# Shaping a nanobody to the loops of a thioredoxin family protein

A cysteine lies in a surface loop of a thioredoxin family protein from Microbacteriaceae, between acidic residues and a patch of hydrophobic ones. Here we mutate a 121-residue nanobody modelled against that surface. Every structure and binding effect below is a computed prediction, and nothing has been measured.

Target: MKIEVLHIDDCPNWEAAGVRVKEALAELGDVSTVVDFRLLSTPDEAARTPFAGSPTISVDGEDLFPSEGRTSDLACRIYFTPDGLAGLPTVQQLIEAIEHHEH

Starting nanobody: QVQLQESGGGLVQAGGSLRLSCAASGRISSNALMGWYRQAPGKERELVATIMSNGYARYADSVRGRFTIARDNAKNTVYLQMNSLNPEDTAVYYCNAADNPLGSDEVYEYWGQGTQVTVSS

Computed backbone of the complex, before any changes:
């Protein structure tokens, strides 16, 4: 399982996203999965990924939170969460999404 | 400062139609999420519809098939076409814009003052 946090410079939530992903993995008992950070600097770079705004969390090359918002525009992402609209998914959302992705 | 101005509310008979408009003024990112919420007397505010800048729309189950949200990005304006209205659609309808601008770690939400929609039986 390969996890990447796709991000851009002007959206500062990427580090917090990484922390939450690591918390979710720990709750699932996964101590071996490495979380990589991938900086996207151009629209062409974004277009080669499942990027849907910064941060996007991909697992094995797929957006962990599938949406119709895939874009090459270098923009910040809005997540629907149980606590309202936010720049990051919750740890619980990450746990559930990673668990559904794993076979 | 972003301001949202709703219009188009009013009194309509059951089965009728209304079209709501909401114009945003001020600086808002081109990728902001826009939408409509409603609040009936004695109830919590609920989502009605949202629309992304690329035109992708989401609807509450209670309005799907009857309401259509549309967006004019050039005018920063969102519309709600409400068809087949019934008395349970009676509420104050609020325009919402959610923005996560470059350089920010927060989503900012902006709300209109609301427009009353009353559906008589």
């Amino acid at each position: 399982m390969k996890i990447e946090v796709l991000h851009i410079d002007d959206c500062p939530n990427w580090e917090a996203a990484g922390v939450r992903v690591k918390e979710a993995l720990a709750e699932l008992g996964d101590v071996s999965t490495v979380v990589d950070f991938r900086l996207l600097s151009t629209p062409d770079e974004a277009a080669r990924t499942p990027f849907a705004g910064s941060p996007t969390i991909s697992v094995d090359g797929e957006d962990l939170f599938p949406s119709e918002g895939r874009t090459s525009d270098l923009a910040c992402r809005i997540y629907f969460t149980p606590d309202g609209l936010a720049g990051l998914p919750t740890v619980q959302q990450l746990i559930e999404a990673i668990e559904h992705h794993e076979h | 400062q972003v301001q949202l101005q709703e219009s188009g509310g009013g009194l309509v008979q059951a089965g009728g139609s209304l079209r709501l408009s909401c114009a945003a003024s001020g600086r808002i990112s081109s990728n902001a999420l826009m939408g409509w919420y409603r609040q009936a007397p004695g109830k919590e505010r609920e989502l009605v519809a949202t629309i992304m800048s690329n035109g992708y729309a989401r609807y509450a189950d209670s309005v799907r098939g009857r309401f259509t949200i549309a967006r004019d990005n050039a005018k920063n304006t969102v519309y709600l076409q409400m068809n087949s209205l019934n008395p349970e659609d009676t509420a104050v309808y609020y325009c919402n814009a959610a923005d996560n601008p470059l350089g920010s770690d927060e989503v900012y939400e902006y709300w209109g003052q609301g427009t009353q929609v009353t559906v008589s039986s």

Numbering runs sequentially along each chain, without an antibody numbering scheme. At the start, the nanobody's CDR1 and CDR3 loops meet the target's cysteine C76, CDR2 lies against target E68, G69 and F80, and CDR3 also reaches target D10, N13 and I78. Each design is compared with the baseline, the best design so far.

## 1. What do L102M and D105G do in CDR3?

Result: The modelled interaction is essentially unchanged, and the starting design remains the baseline. Methionine keeps leucine's contact with target D10 and adds C76. The hydrogen bond from position 105 to target N13 uses the nanobody's backbone, so it survives the loss of the side chain.

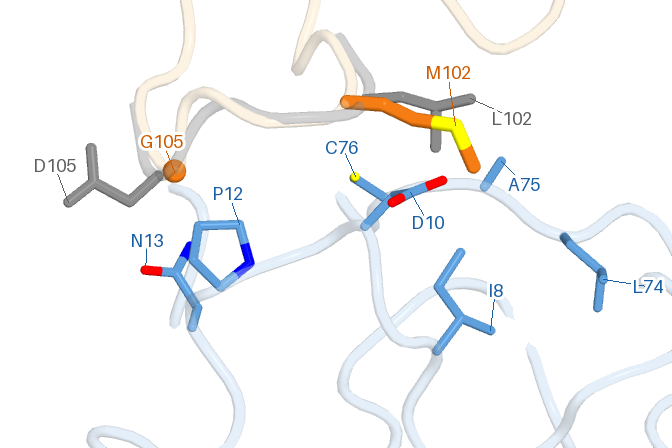
L102M and D105G near target D10, N13 and C76, with old side chains in gray, new ones in orange and target residues in blue. Here and below, any dashes link polar atoms that lie close in one sampled model; a bond that most other predictions lack is treated as absent in the text.

## 2. How do N31H, N54Y, Y56G and N100L fare together?

Result: The set is computed to be favorable and becomes the baseline. The asparagines give up hydrogen bonds to the target backbone at C76, E68 and R77. Instead, H31 rests against target D73 and A75, Y54 covers G69, R70 and T71, and L100 retains the packing on C76 and I78. G56 only grazes target E68, while nanobody L33 gains I78 and M52 loses G69. Broader packing may outweigh the lost bonds, but no single mutation can take the credit.

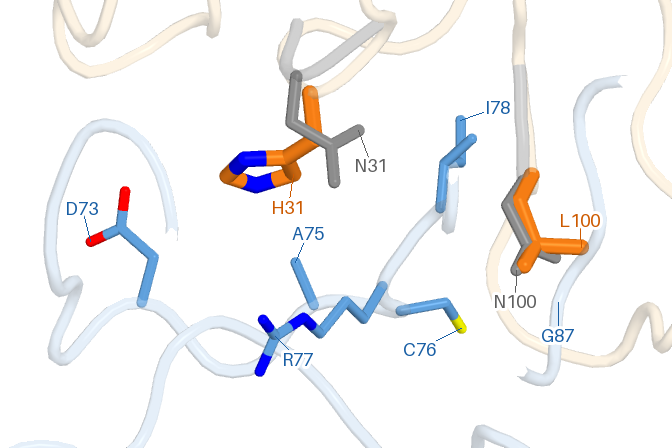
N100L and N31H beside target D73, A75, C76, R77 and I78.

## 3. What happens with Y54N and L100H?

Result: Predicted binding holds level, so the baseline stays. N54 trades the tyrosine's packing for a hydrogen bond to the target's E68 backbone. H100 still sits against target C76 and I78 and bonds to the R77 backbone, suggesting room for some polarity here. Nanobody H31 also bonds to target D73, and M52 regains G69.

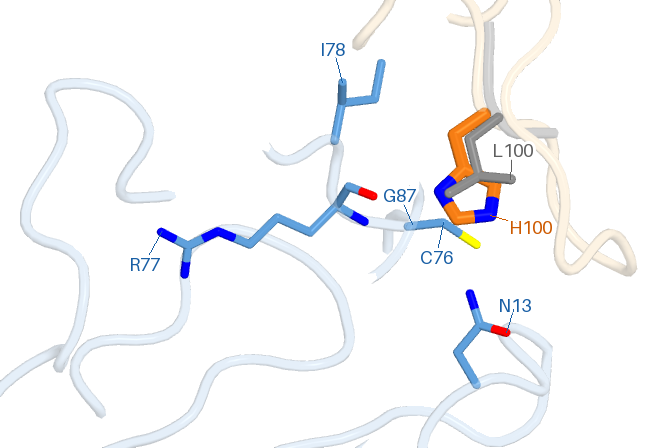
L100H among target C76, R77 and I78.

## 4. What about M52N in CDR2 with G103P in CDR3?

Result: The modelled interaction gets weaker, and both are dropped. Position 52 only brushes target E68 either way. Proline meets target P12 but loses glycine's backbone hydrogen bond with D10, a plausible cost for a residue with no amide hydrogen. Elsewhere, nanobody H31 shifts from target D73 to C76, and Y54 leaves G69 and R70 to bond with the target's A52 backbone.

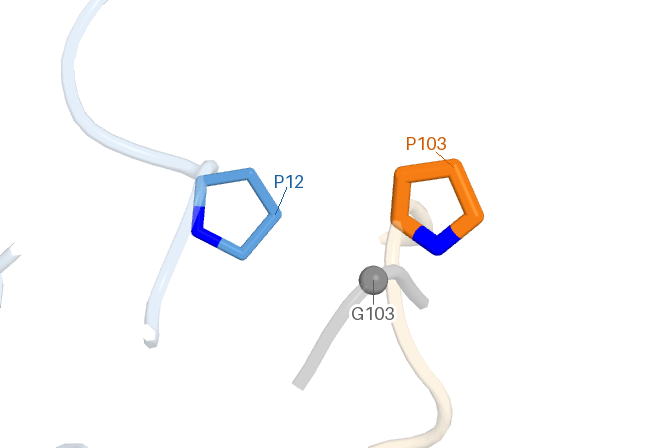
G103P beside target P12, with the old binder laid onto the new pose.

## 5. Where do L33I, T50N, Y54D and L100T lead?

Result: To a large predicted loss. The model cannot place this nanobody reliably, so there are no new contacts to read. In the baseline, L33 lies on target I78, F80 and L85, T50 on F80, Y54 on G69 to T71, and L100 on C76 and I78. Disturbing so much packing at once may be the problem.

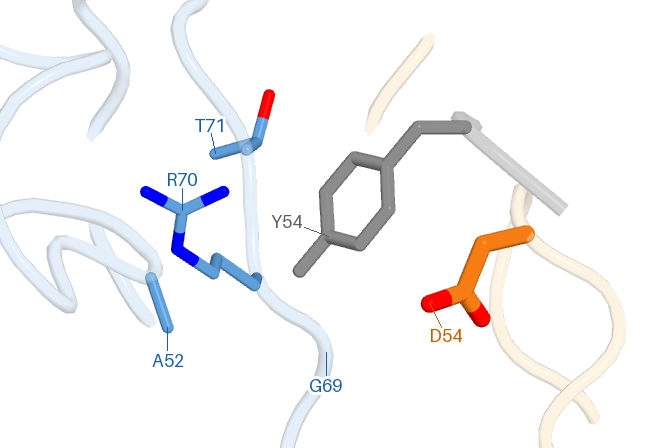
Y54D with target G69, R70 and T71.

## 6. How do the serines of G56S and L100S compare?

Result: The pair is computed to be unfavorable. S56 gains a hydrogen bond to the target's E68 backbone, which glycine only grazed. S100 keeps target I78 but loses C76, so serine may be too short to span them as leucine does.

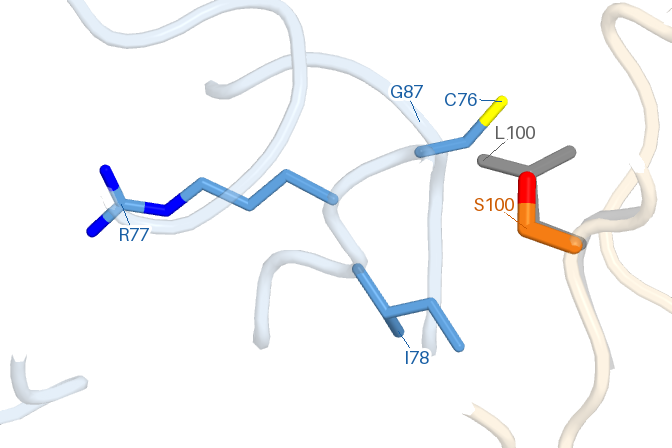
L100S next to target C76 and I78.

## 7. What does L102G do alone?

Result: The modelled interaction weakens. Leucine packs against target D10, whereas glycine only skims D10 and C76. The side chain appears to supply useful contact, though glycine may also loosen CDR3.

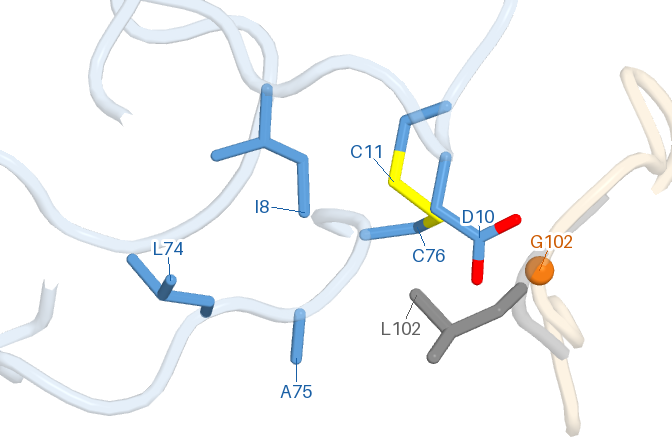
L102G near target D10 and C76.

## 8. What comes of T50N, Y54L, L100I and L102F?

Result: The combination is computed to be strongly unfavorable. N50 still meets target F80, and I100 still meets C76 and I78. L54 keeps only target T71, while F102 extends from D10 to C11, L74, A75 and C76. These contacts do not explain so large a drop, and no one mutation can be blamed.

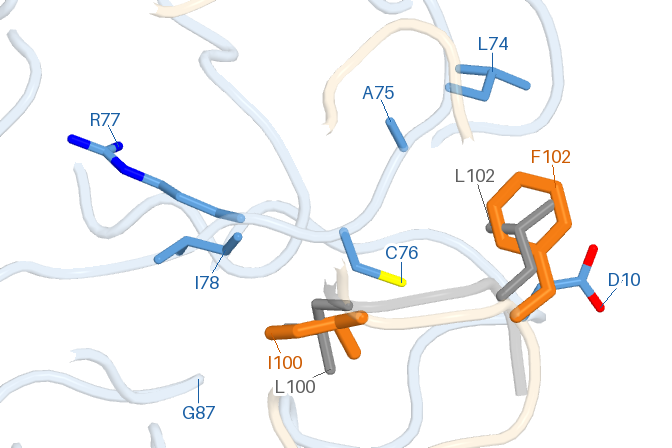
L102F and L100I with target D10, L74, A75, C76 and I78.

## 9. How does CDR3 respond to D99V, G103K, S104K and V107M?

Result: Predicted binding falls sharply. Positions 99 and 104 stay at the fringe of the interface. K103 keeps the backbone bond with target D10 and adds packing there, M107 adds target I78 to L85 and A86, and nanobody L47 reaches F80. The contacts offer no explanation, though the loop's changed charge or flexibility might matter.

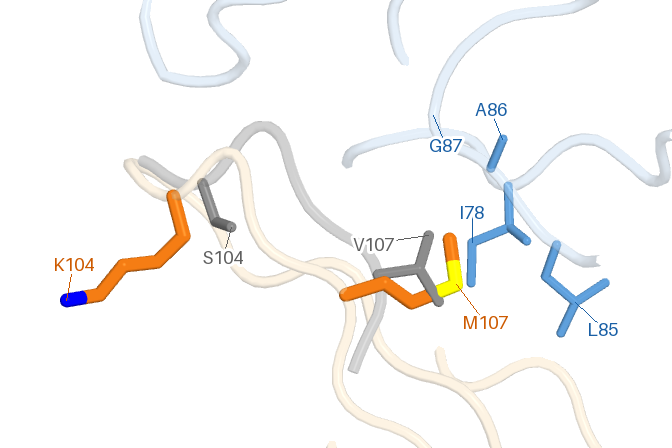
V107M and S104K, with target I78, L85, A86 and G87.

## 10. What is the effect of Y54N by itself?

Result: There is no clear predicted change, and Y54 stays. Asparagine replaces packing on target G69 to T71 with hydrogen bonds to the backbone of E68 and R70, and nanobody M52 regains G69. This loop seems to accept either a ring or an amide, which suggests N54Y was not the main source of the gain in design 2.

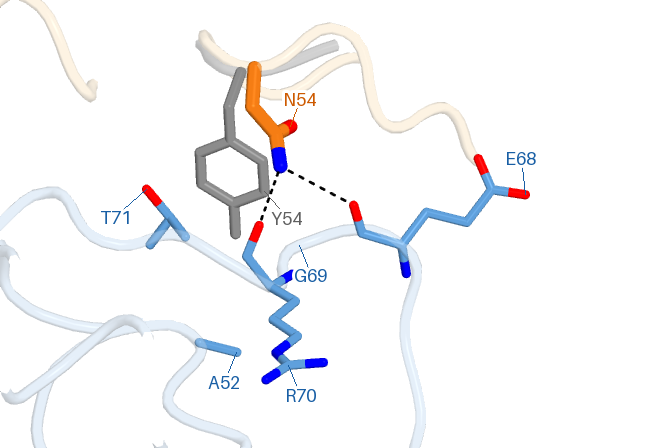
Y54N along target E68, G69, R70 and T71.

## 11. What follows from Y54L and L100W?

Result: The modelled interaction gets much weaker, and no dependable pose emerges. Tryptophan may be too bulky for leucine's place against target C76 and I78. However, Y54L replaces the ring over target G69 to T71 and also appears in design 8, so either could contribute.

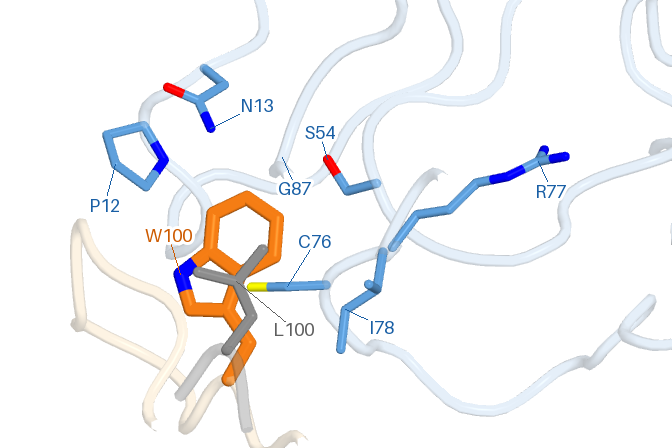
L100W with target C76, R77 and I78.

## 12. What does L100D do on its own?

Result: This mutation brings a large predicted loss, leaving the nanobody without a reliable pose. Leucine covers target C76 and I78, where a carboxylate would probably shed water with little compensation. Asparagine and histidine both fit here in earlier designs, so the negative charge is a likelier cause than polarity alone.

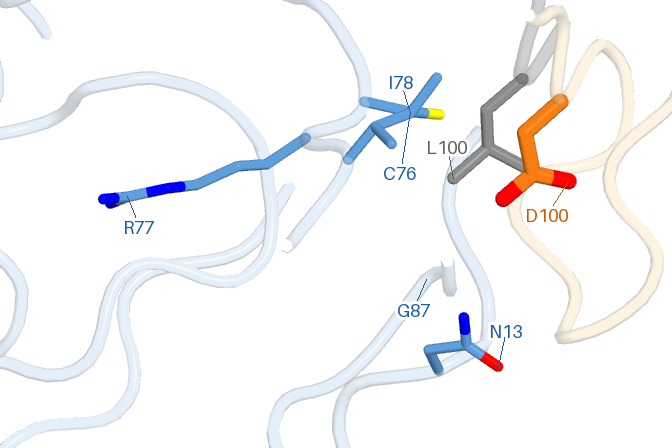
L100D with target N13, C76, R77 and I78.

## 13. How do Y54N, A98I, G103P and S104R combine?

Result: They are computed to be highly unfavorable, with no trustworthy pose. Y54N is neutral alone, which points toward CDR3. In the baseline, A98 grazes target I78 and L85, and S104 grazes D10 and P12. Larger side chains may crowd these spots, and proline again replaces the glycine that bonds to target D10.

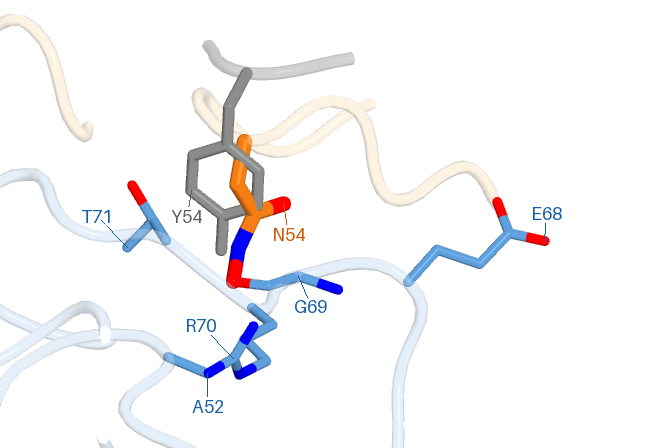
Y54N with target E68, G69, R70 and T71.

## 14. What happens with L102Y and D105I?

Result: The pair gives a predicted gain and becomes the baseline. Y102 extends from target D10 to C11, A75 and C76, and hydrogen-bonds to the L74 backbone, using a polar group that leucine lacks. I105 keeps the backbone bond to target N13 and adds packing on P12 and N13. Together these seem to outweigh nanobody H31 losing target D73 and Y54 losing G69 and R70.

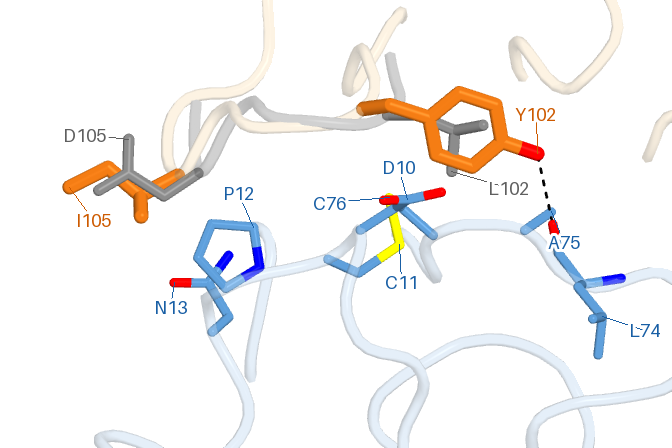
L102Y and D105I against target D10, C11, P12, N13, L74, A75 and C76.

## 15. What about H31N, Y54N, Y102L and I105D?

Result: These reversions are computed to be unfavorable, so the baseline stands. N31 keeps target A75 and bonds to the C76 backbone, while N54 swaps T71 for backbone bonds at E68 and R70. But L102 retreats to target D10 alone, D105 keeps only its backbone bond, and nanobody R58 loses a salt bridge with target E68. As in design 2, packing seems to count for more than asparagine's bonds.

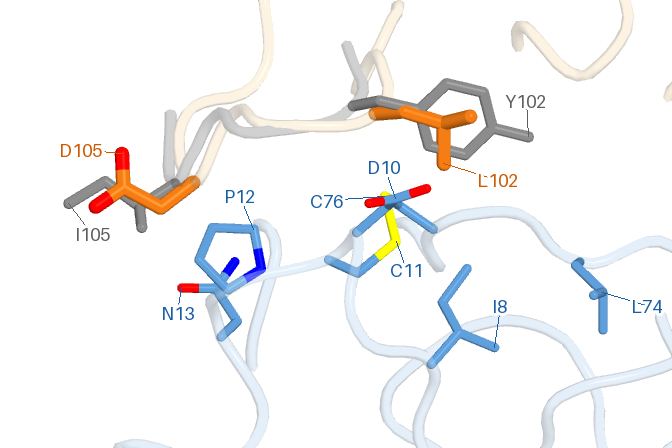
Y102L and I105D near target D10, P12, N13, L74 and C76.

## 16. What does M52R do in CDR2?

Result: The modelled interaction gets stronger, and R52 is kept. In this baseline, methionine simply rests against target E68. Arginine retains that contact, adds a salt bridge to E68 and hydrogen-bonds to the target's I78 backbone. Its long, positive side chain appears well suited to both partners. Framework residue L47 also comes to touch target F80.

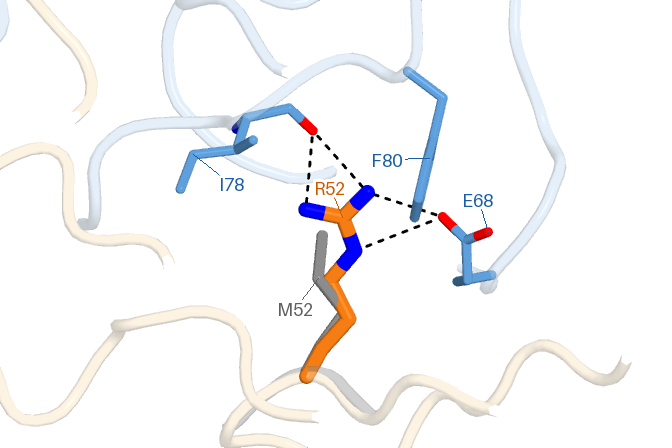
M52R with target E68, I78 and F80.

## What this target wants

Design 16 is the best overall, with a confidently modelled interface and a large predicted gain over the start. It carries N31H, M52R, N54Y, Y56G, N100L, L102Y and D105I.

Final nanobody: QVQLQESGGGLVQAGGSLRLSCAASGRISSHALMGWYRQAPGKERELVATIRSYGGARYADSVRGRFTIARDNAKNTVYLQMNSLNPEDTAVYYCNAADLPYGSIEVYEYWGQGTQVTVSS

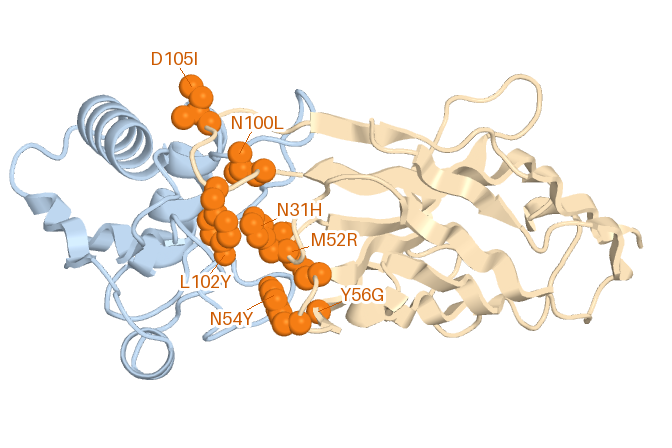
The final complex, with the target in pale blue, the nanobody in pale orange and side chains that differ from the start as orange spheres.

The predictions favor covering the target's C76, I78, F80 and L85 with mostly nonpolar side chains, chiefly nanobody L33, L100 and V107, helped by L47 and T50. Position 100 suits a medium-sized, uncharged residue such as leucine or histidine. Target E68 is best met with positive charge, supplied by nanobody R52 and R58. Position 54 accepts tyrosine or asparagine.

Near target D10 to N13, the predictions favor tyrosine at 102 paired with isoleucine at 105, and glycine at 103 with its backbone bond to D10 intact.

The clearest things to avoid are aspartate at 100 and glycine at 102. Serine, threonine or tryptophan at 100, proline at 103, leucine at 54 and asparagine at 50 also accompany predicted losses, though only in combinations.